Researcher: The target is the very-short-patch-repair endonuclease from the Bacteroidota/Chlorobiota group, possibly just one domain of it: MNRNTIIPYKTRMREVARQLRKEMPLSEVLLWQQLRNRKLGVQFHRQVPMEVFVVDFYCHELMLAIEVDGCSHENPQQAASDDERQRRLKAYGVEFIRIDDVDVKQNLDGVVRYIAGKVDKMKAKQECAG

The starting binder is a nanobody: QVQLVESGGGSVQAGGSLRLSCAASGYGFNRYTIGWFRQAPGKEREGVAALSVSTGLTYYADSVKGRFTVSLDNAKNTVYLQMNSLKPEDTALYYCAAKEGRGVGRAVASLYDYWGQGTQVTVSA

In silico complex, binder last:
């Protein structure tokens, strides 16, 4: 695995990502404050374009994506579309963490602990493979 | 539908430890979030900890952080509440409860549909 592998994206998604960074929902703002500046020991980026999608948070080193979900599964067709998006990006080697909006807003320290645990496990796996 | 049975309650001196168990039976254990709640006489039921079975995400109330730990034994469909450094104010009837979904939140009792019978924990000074 190469931590510097860039997942291709349509050029128009660069501008979409820029606009999303200006208009992030509260839960994404709260989580970003915990991820930025290598606070968990790896670099995360926000609103990262991939193919025709924008991923909420992404760590290139681990190929780890984090998505904050609202009531995303209220509509079965939208839930199926979200699953297909993750399936396509997983084919590139991207690992996904999905976190409900309610948990970010109401249990931020639990969310951060959960992500930190995943990051630590993934870093340990790379070192052993190394 | 899930059925829950708590065990492990008892009496202990302040500073002691107890481990509560919540054994789940029925269909679909992996779809649930399991919460631990407690109710002292004359008080409202409060959430103390919770765990999403599918993700492992946990919640702890401020009053128990650092002292209580929730964990999962998936092979036994059982969630544990390890209670260390117990205080007299931890005295209560402890319930485990289940709700569908992975969202844990602040362990709000009204969101939980299935409840165990409760197990008494008494902490003497």
């Amino acid at each position: 695995m190469n931590r510097n592998t860039i997942i291709p994206y349509k050029t128009r998604m660069r501008e979409v990502a820029r606009q999303l960074r200006k208009e992030m929902p509260l839960s994404e703002v709260l989580l970003w404050q915990q991820l930025r500046n290598r606070k968990l020991g790896v670099q995360f980026h926000r609103q990262v374009p991939m193919e025709v999608f924008v991923v909420d948070f992404y760590c290139h080193e681990l190929m780890l994506a984090i998505e904050v979900d609202g009531c995303s599964h209220e509509n079965p067709q939208q839930a199926a579309s979200d699953d297909e998006r993750q399936r396509r990006l997983k084919a590139y080697g991207v690992e996904f963490i999905r976190i409900d909006d309610v948990d970010v807003k109401q249990n931020l320290d639990g969310v951060v602990r959960y992500i930190a645990g995943k990051v630590d496990k993934m870093k340990a796996k790379q070192e052993c493979a190394g | 539908q899930v059925q829950l049975v708590e065990s492990g309650g008892g009496s202990v001196q302040a500073g002691g430890s107890l481990r509560l168990s919540c054994a789940a039976s029925g269909y679909g254990f992996n779809r649930y979030t399991i919460g631990w709640f407690r109710q002292a006489p004359g008080k409202e039921r409060e959430g103390v900890a919770a765990l999403s079975v599918s993700t492992g995400l946990t919640y702890y109330a401020d009053s128990v952080k650092g002292r209580f730990t929730v964990s999962l034994d998936n092979a036994k469909n059982t969630v544990y509440l390890q209670m260390n450094s117990l205080k007299p104010e931890d005295t209560a009837l402890y319930y485990c409860a289940a709700k569908e979904g992975r969202g844990v939140g602040r362990a709000v009792a009204s969101l939980y549909d299935y409840w165990g019978q409760g197990t008494q924990v008494t902490v003497s000074a």

How does it sit?

Modeller: Every structure and effect on binding here comes from computation, not experiment. Numbering runs sequentially along each chain, with no antibody scheme.

In the nanobody's CDR2, Leu57 rests against the target's helical residues Asp103, Val111 and Tyr114. The binder's Thr58 hydrogen-bonds to the target's Asn107 and Arg113, and its Tyr59 lies against Asn107. From the framework, Tyr60 meets the target's Arg113, and Lys65 forms a salt bridge with Asp109.

In CDR3, Arg102 pairs with the target's Asp69 and Asp100. The backbone of the binder's Gly103 bonds to Asp100, and those of Val104 and Gly105 to Asp103, while its Arg106 leans on the target's Gln106. This design is our first baseline.

Researcher: Does swapping the binder's threonine 58 to glycine damage binding?

Modeller: It does; predicted binding suffers badly. Threonine bonds to the target's Asn107 and Arg113 through its backbone, and to Arg113 through its side chain too. The mutant has no reliable docked position. Glycine removes the hydroxyl and probably loosens the backbone that makes the remaining bonds.

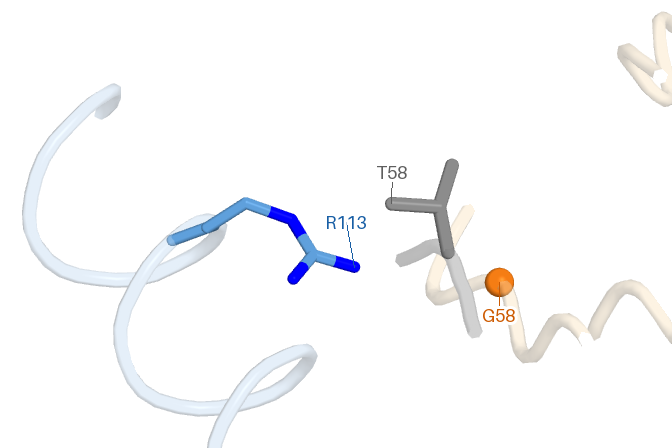
Threonine 58 to glycine beside the target's Arg113, with the old side chain in gray, the new in orange and target residues in blue. These views use one predicted model apiece and draw its polar contacts as dashes; the discussion ignores those that don't recur across predictions.

Researcher: Pick the word for the binding of the leucine 111 to glutamate mutant: stronger or weaker?

Modeller: Stronger, by prediction. Neither residue at this CDR3 position keeps in contact with the target. Elsewhere, the binder's Arg102 shifts its packing from the target's Asp100 to Arg98 while keeping its salt bridges. Glutamate may influence how the loop sits, but the contacts don't explain the gain. This mutant becomes the baseline.

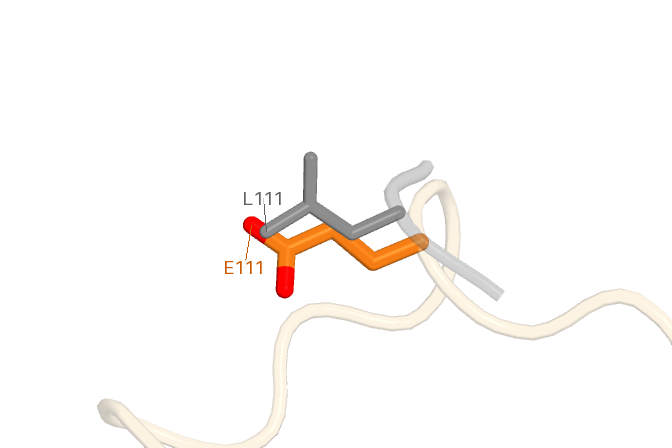
Leucine 111 to glutamate, with no target residue near enough to draw.

Researcher: Would you expect glycine 105 to alanine to destabilise the complex?

Modeller: Yes, it is likely destabilised, and severely. The binder's Gly105 makes a backbone hydrogen bond to the target's Asp103, whereas with alanine no convincing arrangement emerges. The loop passes close to the target's helix here, so even a methyl group may crowd it. The baseline keeps glycine.

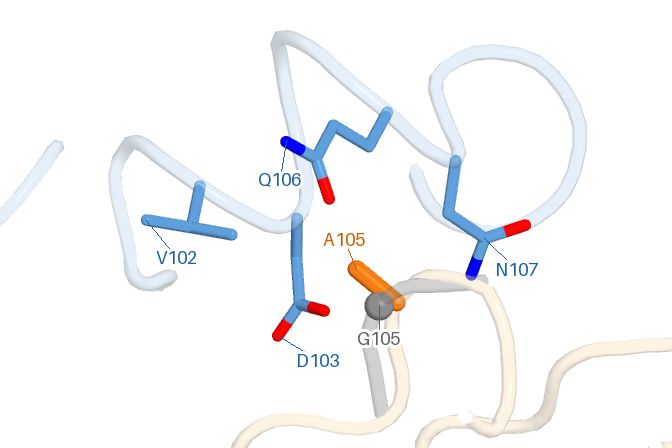
Glycine 105 to alanine, with the target's Val102, Asp103, Gln106 and Asn107.

Researcher: Might the tyrosine 59 to serine mutant bind more poorly?

Modeller: Yes, much poorer binding is expected. Serine still touches the target's Asn107, as tyrosine does, and the binder's Arg106 even gains a backbone bond to the target's Gln106, so the contacts alone don't account for it. Perhaps the broad aromatic ring covers Asn107 or supports CDR2 in a way serine cannot.

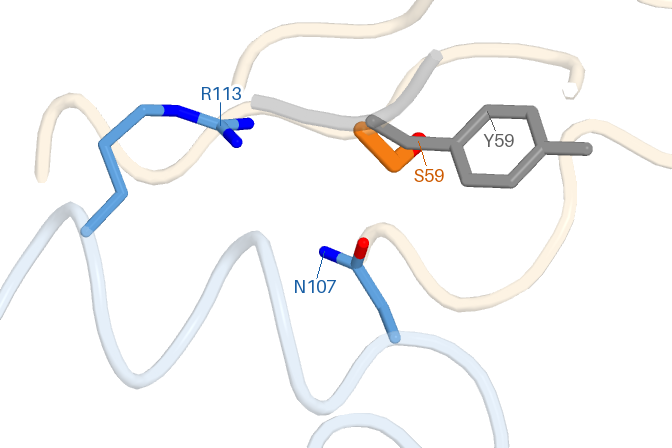
Tyrosine 59 to serine, with the target's Asn107 and Arg113.

Researcher: Asparagine 30 to serine would impair recognition of the target. True?

Modeller: Not true; predicted recognition stays steady. This CDR1 position has no lasting target contact with either small polar residue. The binder's Arg106 picks up a hydrogen bond to the backbone of the target's Gln106, and its Arg102 stops packing against the target's Arg98, with no net benefit. The baseline is unchanged.

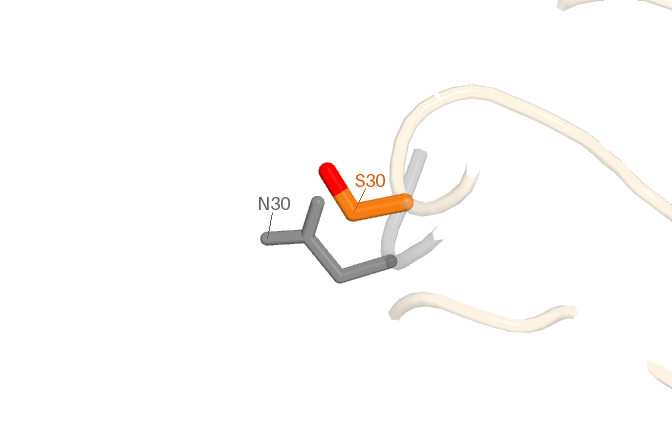
Asparagine 30 to serine, with no target residue within drawing range.

Researcher: What happens to affinity when the binder's arginine 106 goes to isoleucine?

Modeller: Predicted affinity falls. Both side chains lie against the target's Gln106, so the contact survives, but its character changes. A branched, wholly nonpolar residue may suit that polar neighbour less well than flexible arginine. The swap is dropped.

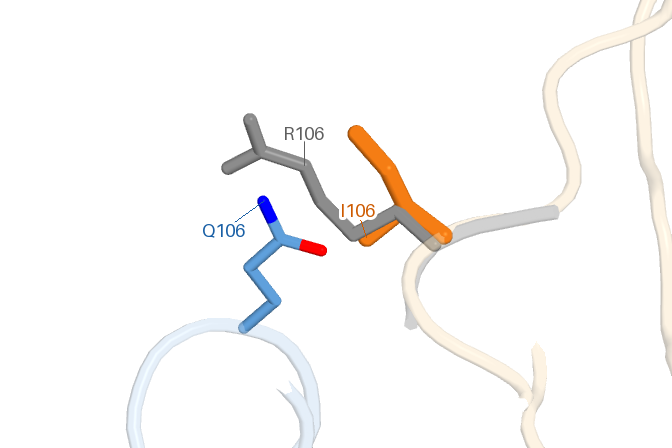
Arginine 106 to isoleucine, next to the target's Gln106.

Researcher: Assess whether leucine 57 to phenylalanine harms binding.

Modeller: It does, and the predicted loss is large. In the baseline, leucine nestles among the target's Asp103, Gly110, Val111 and Tyr114. With phenylalanine, the nanobody finds no dependable placement. Both residues are hydrophobic, so shape is the likely issue: a rigid, wider ring may not fit where leucine does.

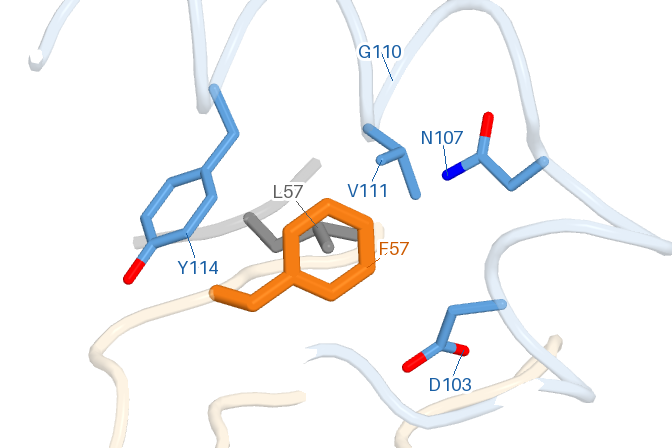
Leucine 57 to phenylalanine, among the target's Asp103, Asn107, Gly110, Val111 and Tyr114.

Researcher: Is the arginine 102 to proline mutant a stronger or a weaker binder?

Modeller: Weaker, as modelled. Arginine forms salt bridges with the target's Asp69 and Asp100. It also packs against the target's Arg98, despite their like charges, and bonds to that residue's backbone. Proline gives all this up and only grazes the target's Asp103. Losing the charge pairing is the likely cost, though proline may also constrain the loop. Arginine stays.

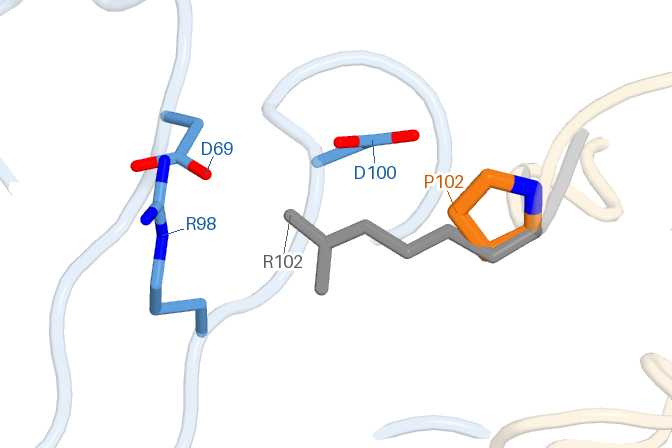
Arginine 102 to proline, with the target's Asp69, Arg98 and Asp100.

Researcher: Would arginine 106 to aspartate destabilise the complex?

Modeller: Yes, it is likely less stable. Aspartate still sits against the target's Gln106, as arginine does, so no lost contact explains this. One possibility is that a negative charge is unwelcome on a loop facing the target's acidic Asp100 and Asp103. The baseline stands.

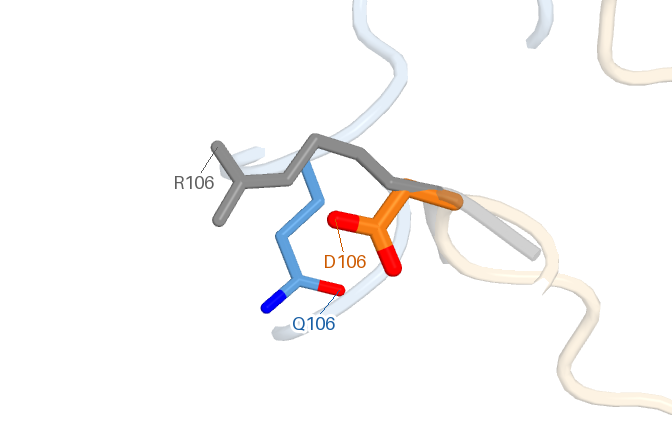
Arginine 106 to aspartate, beside the target's Gln106.

Researcher: Might glycine 105 to glutamate give poorer binding?

Modeller: Yes, far poorer binding is expected. Glycine's backbone bonds to the target's Asp103, but this mutant cannot be positioned with any certainty. The crowding suspected with alanine would apply here too, and glutamate also brings a negative charge near Asp103.

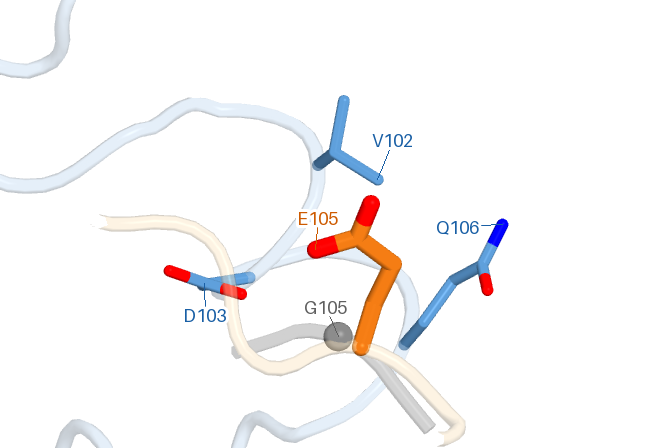
Glycine 105 to glutamate, with the target's Val102, Asp103 and Gln106.

Researcher: Arginine 106 to tryptophan would impair recognition. True?

Modeller: True, predicted recognition is greatly impaired. Arginine rests on the target's Gln106, while the tryptophan mutant settles into no trustworthy binding mode. Arginine is long but can bend aside, and a bulky, rigid ring system presumably cannot. The baseline keeps arginine.

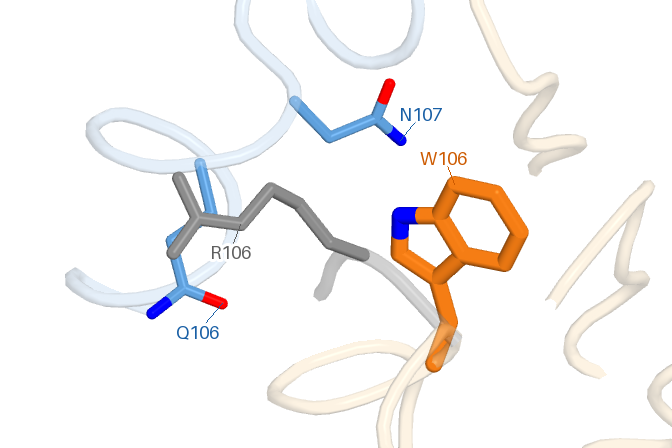
Arginine 106 to tryptophan, overlaid on the earlier design's pose, with the target's Gln106 and Asn107.

Researcher: What happens to affinity with glycine 103 to serine?

Modeller: Computed affinity rises. In the current baseline, the binder's Gly103 only brushes the target's Asp100 and Asp103. Serine hydrogen-bonds to Asp100, and the binder's neighbouring Arg102 packs against that aspartate again. A small hydroxyl group suits a carboxylate partner, which plausibly explains the gain. The new baseline carries both Ser103 and Glu111.

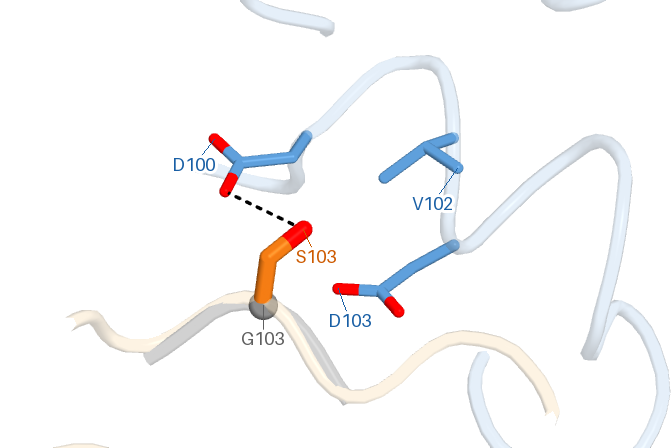
Glycine 103 to serine, with the target's Asp100, Val102 and Asp103.

Researcher: Does leucine 57 to lysine damage binding?

Modeller: It does; modelled binding drops sharply. Leucine fills the space by the target's Asp103, Gly110, Val111 and Tyr114, and the lysine mutant yields no credible complex. Even with Asp103 nearby, lysine would probably have to bury its charge against mostly nonpolar surface. Together with phenylalanine, this suggests that both shape and hydrophobicity matter.

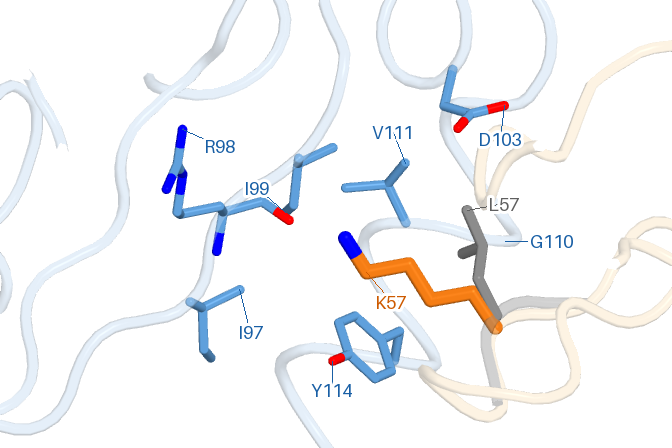
Leucine 57 to lysine, overlaid on the earlier design's pose, with the target's Ile97, Arg98, Ile99, Asp103, Gly110, Val111 and Tyr114.

Researcher: Stronger or weaker for the arginine 106 to serine mutant?

Modeller: Neither; the prediction is about equal. Arginine's packing against the target's Gln106 gives way to a backbone hydrogen bond with the same residue. So a positive charge seems unnecessary, at least in this baseline. Serine may be tolerated because it is small, polar and neutral, unlike isoleucine, tryptophan or aspartate. With nothing gained, arginine remains.

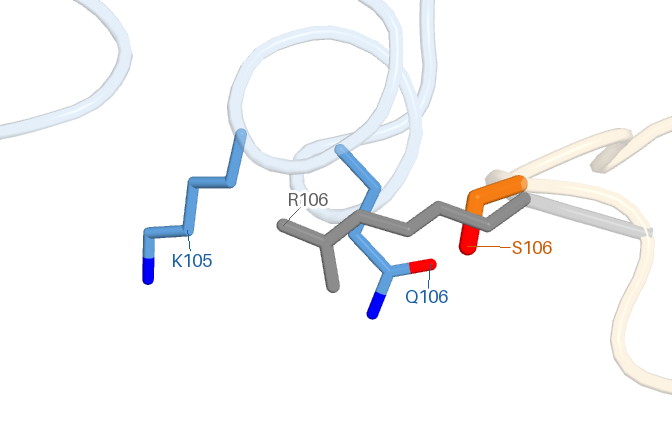
Arginine 106 to serine, with the target's Lys105 and Gln106.

Researcher: With Ser103 now in the binder, would you expect glycine 105 to alanine to destabilise the complex?

Modeller: Yes, it is likely destabilised, though the drop is smaller than before. Alanine keeps glycine's backbone bond to the target's Asp103 and adds contact with the target's Val102 and Gln106. However, the binder's Ser103 switches its hydrogen bond from the target's Asp100 to Asp103. The methyl group appears to nudge the loop, so extra contact need not mean a better fit. Glycine stays.

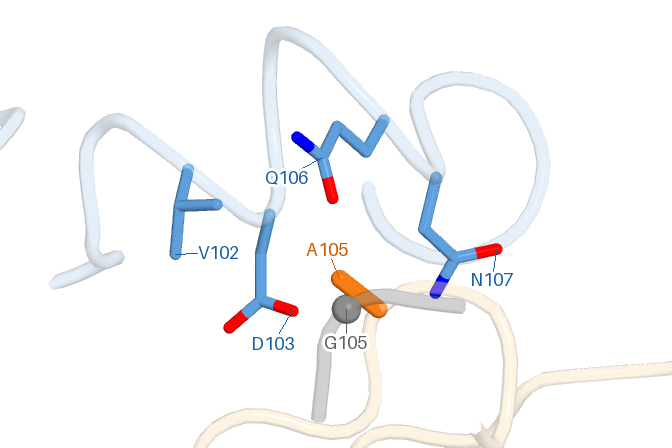
Glycine 105 to alanine in the Ser103 binder, with the target's Val102, Asp103, Gln106 and Asn107.

Researcher: Might the threonine 55 to asparagine mutant bind more poorly?

Modeller: No; binding should be similar. Either residue at this CDR2 position only skims the target's Tyr114. Exchanging one small polar side chain for another at the rim probably changes little, and the swap is not kept.

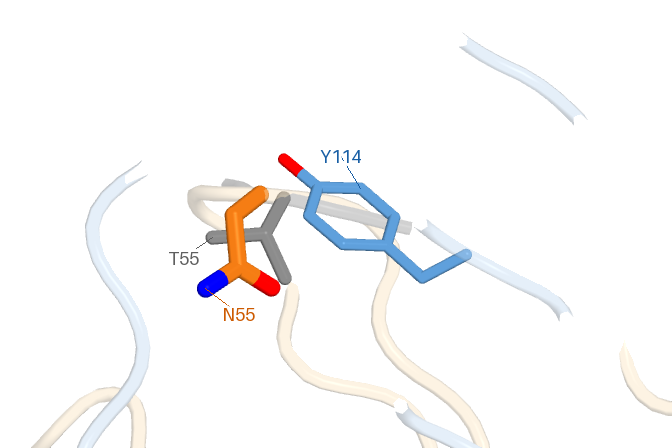
Threonine 55 to asparagine, near the target's Tyr114.

Researcher: Which design is best overall?

Modeller: The one combining leucine 111 to glutamate with glycine 103 to serine. It is predicted to bind far better than the start, although confidence in its interface is only moderate.

Its sequence is: QVQLVESGGGSVQAGGSLRLSCAASGYGFNRYTIGWFRQAPGKEREGVAALSVSTGLTYYADSVKGRFTVSLDNAKNTVYLQMNSLKPEDTALYYCAAKEGRSVGRAVASEYDYWGQGTQVTVSA

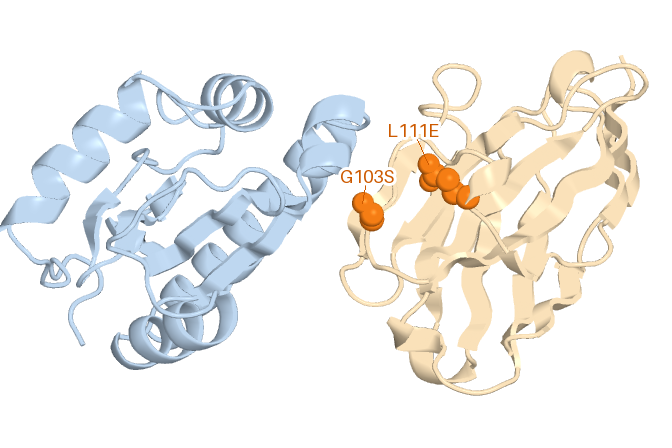
The whole final complex, with the target in pale blue, the binder in pale orange and the side chains that differ from the start as orange spheres.

Researcher: What does this target want from a binder?

Modeller: In CDR2, the predictions favor leucine at 57 against the target's Val111 and Tyr114, threonine at 58 bonding to Asn107 and Arg113, and tyrosine at 59 over Asn107. The binder's Tyr60, Lys65 and Val104 also make contact, but no swap tests them.

In CDR3, they favor arginine at 102 for the target's Asp69 and Asp100, a serine hydroxyl at 103 for Asp100, and glycine at 105, where the backbone meets the target's Asp103. Binder position 106 accepts arginine or serine. Glutamate at 111 is preferred without any clear contact, while positions 30 and 55 tolerate the mild swaps tried.

The predictions argue against a ring or positive charge at binder position 57, trimming 58 or 59, proline at 102, adding a side chain at 105, and hydrophobic or acidic residues at 106.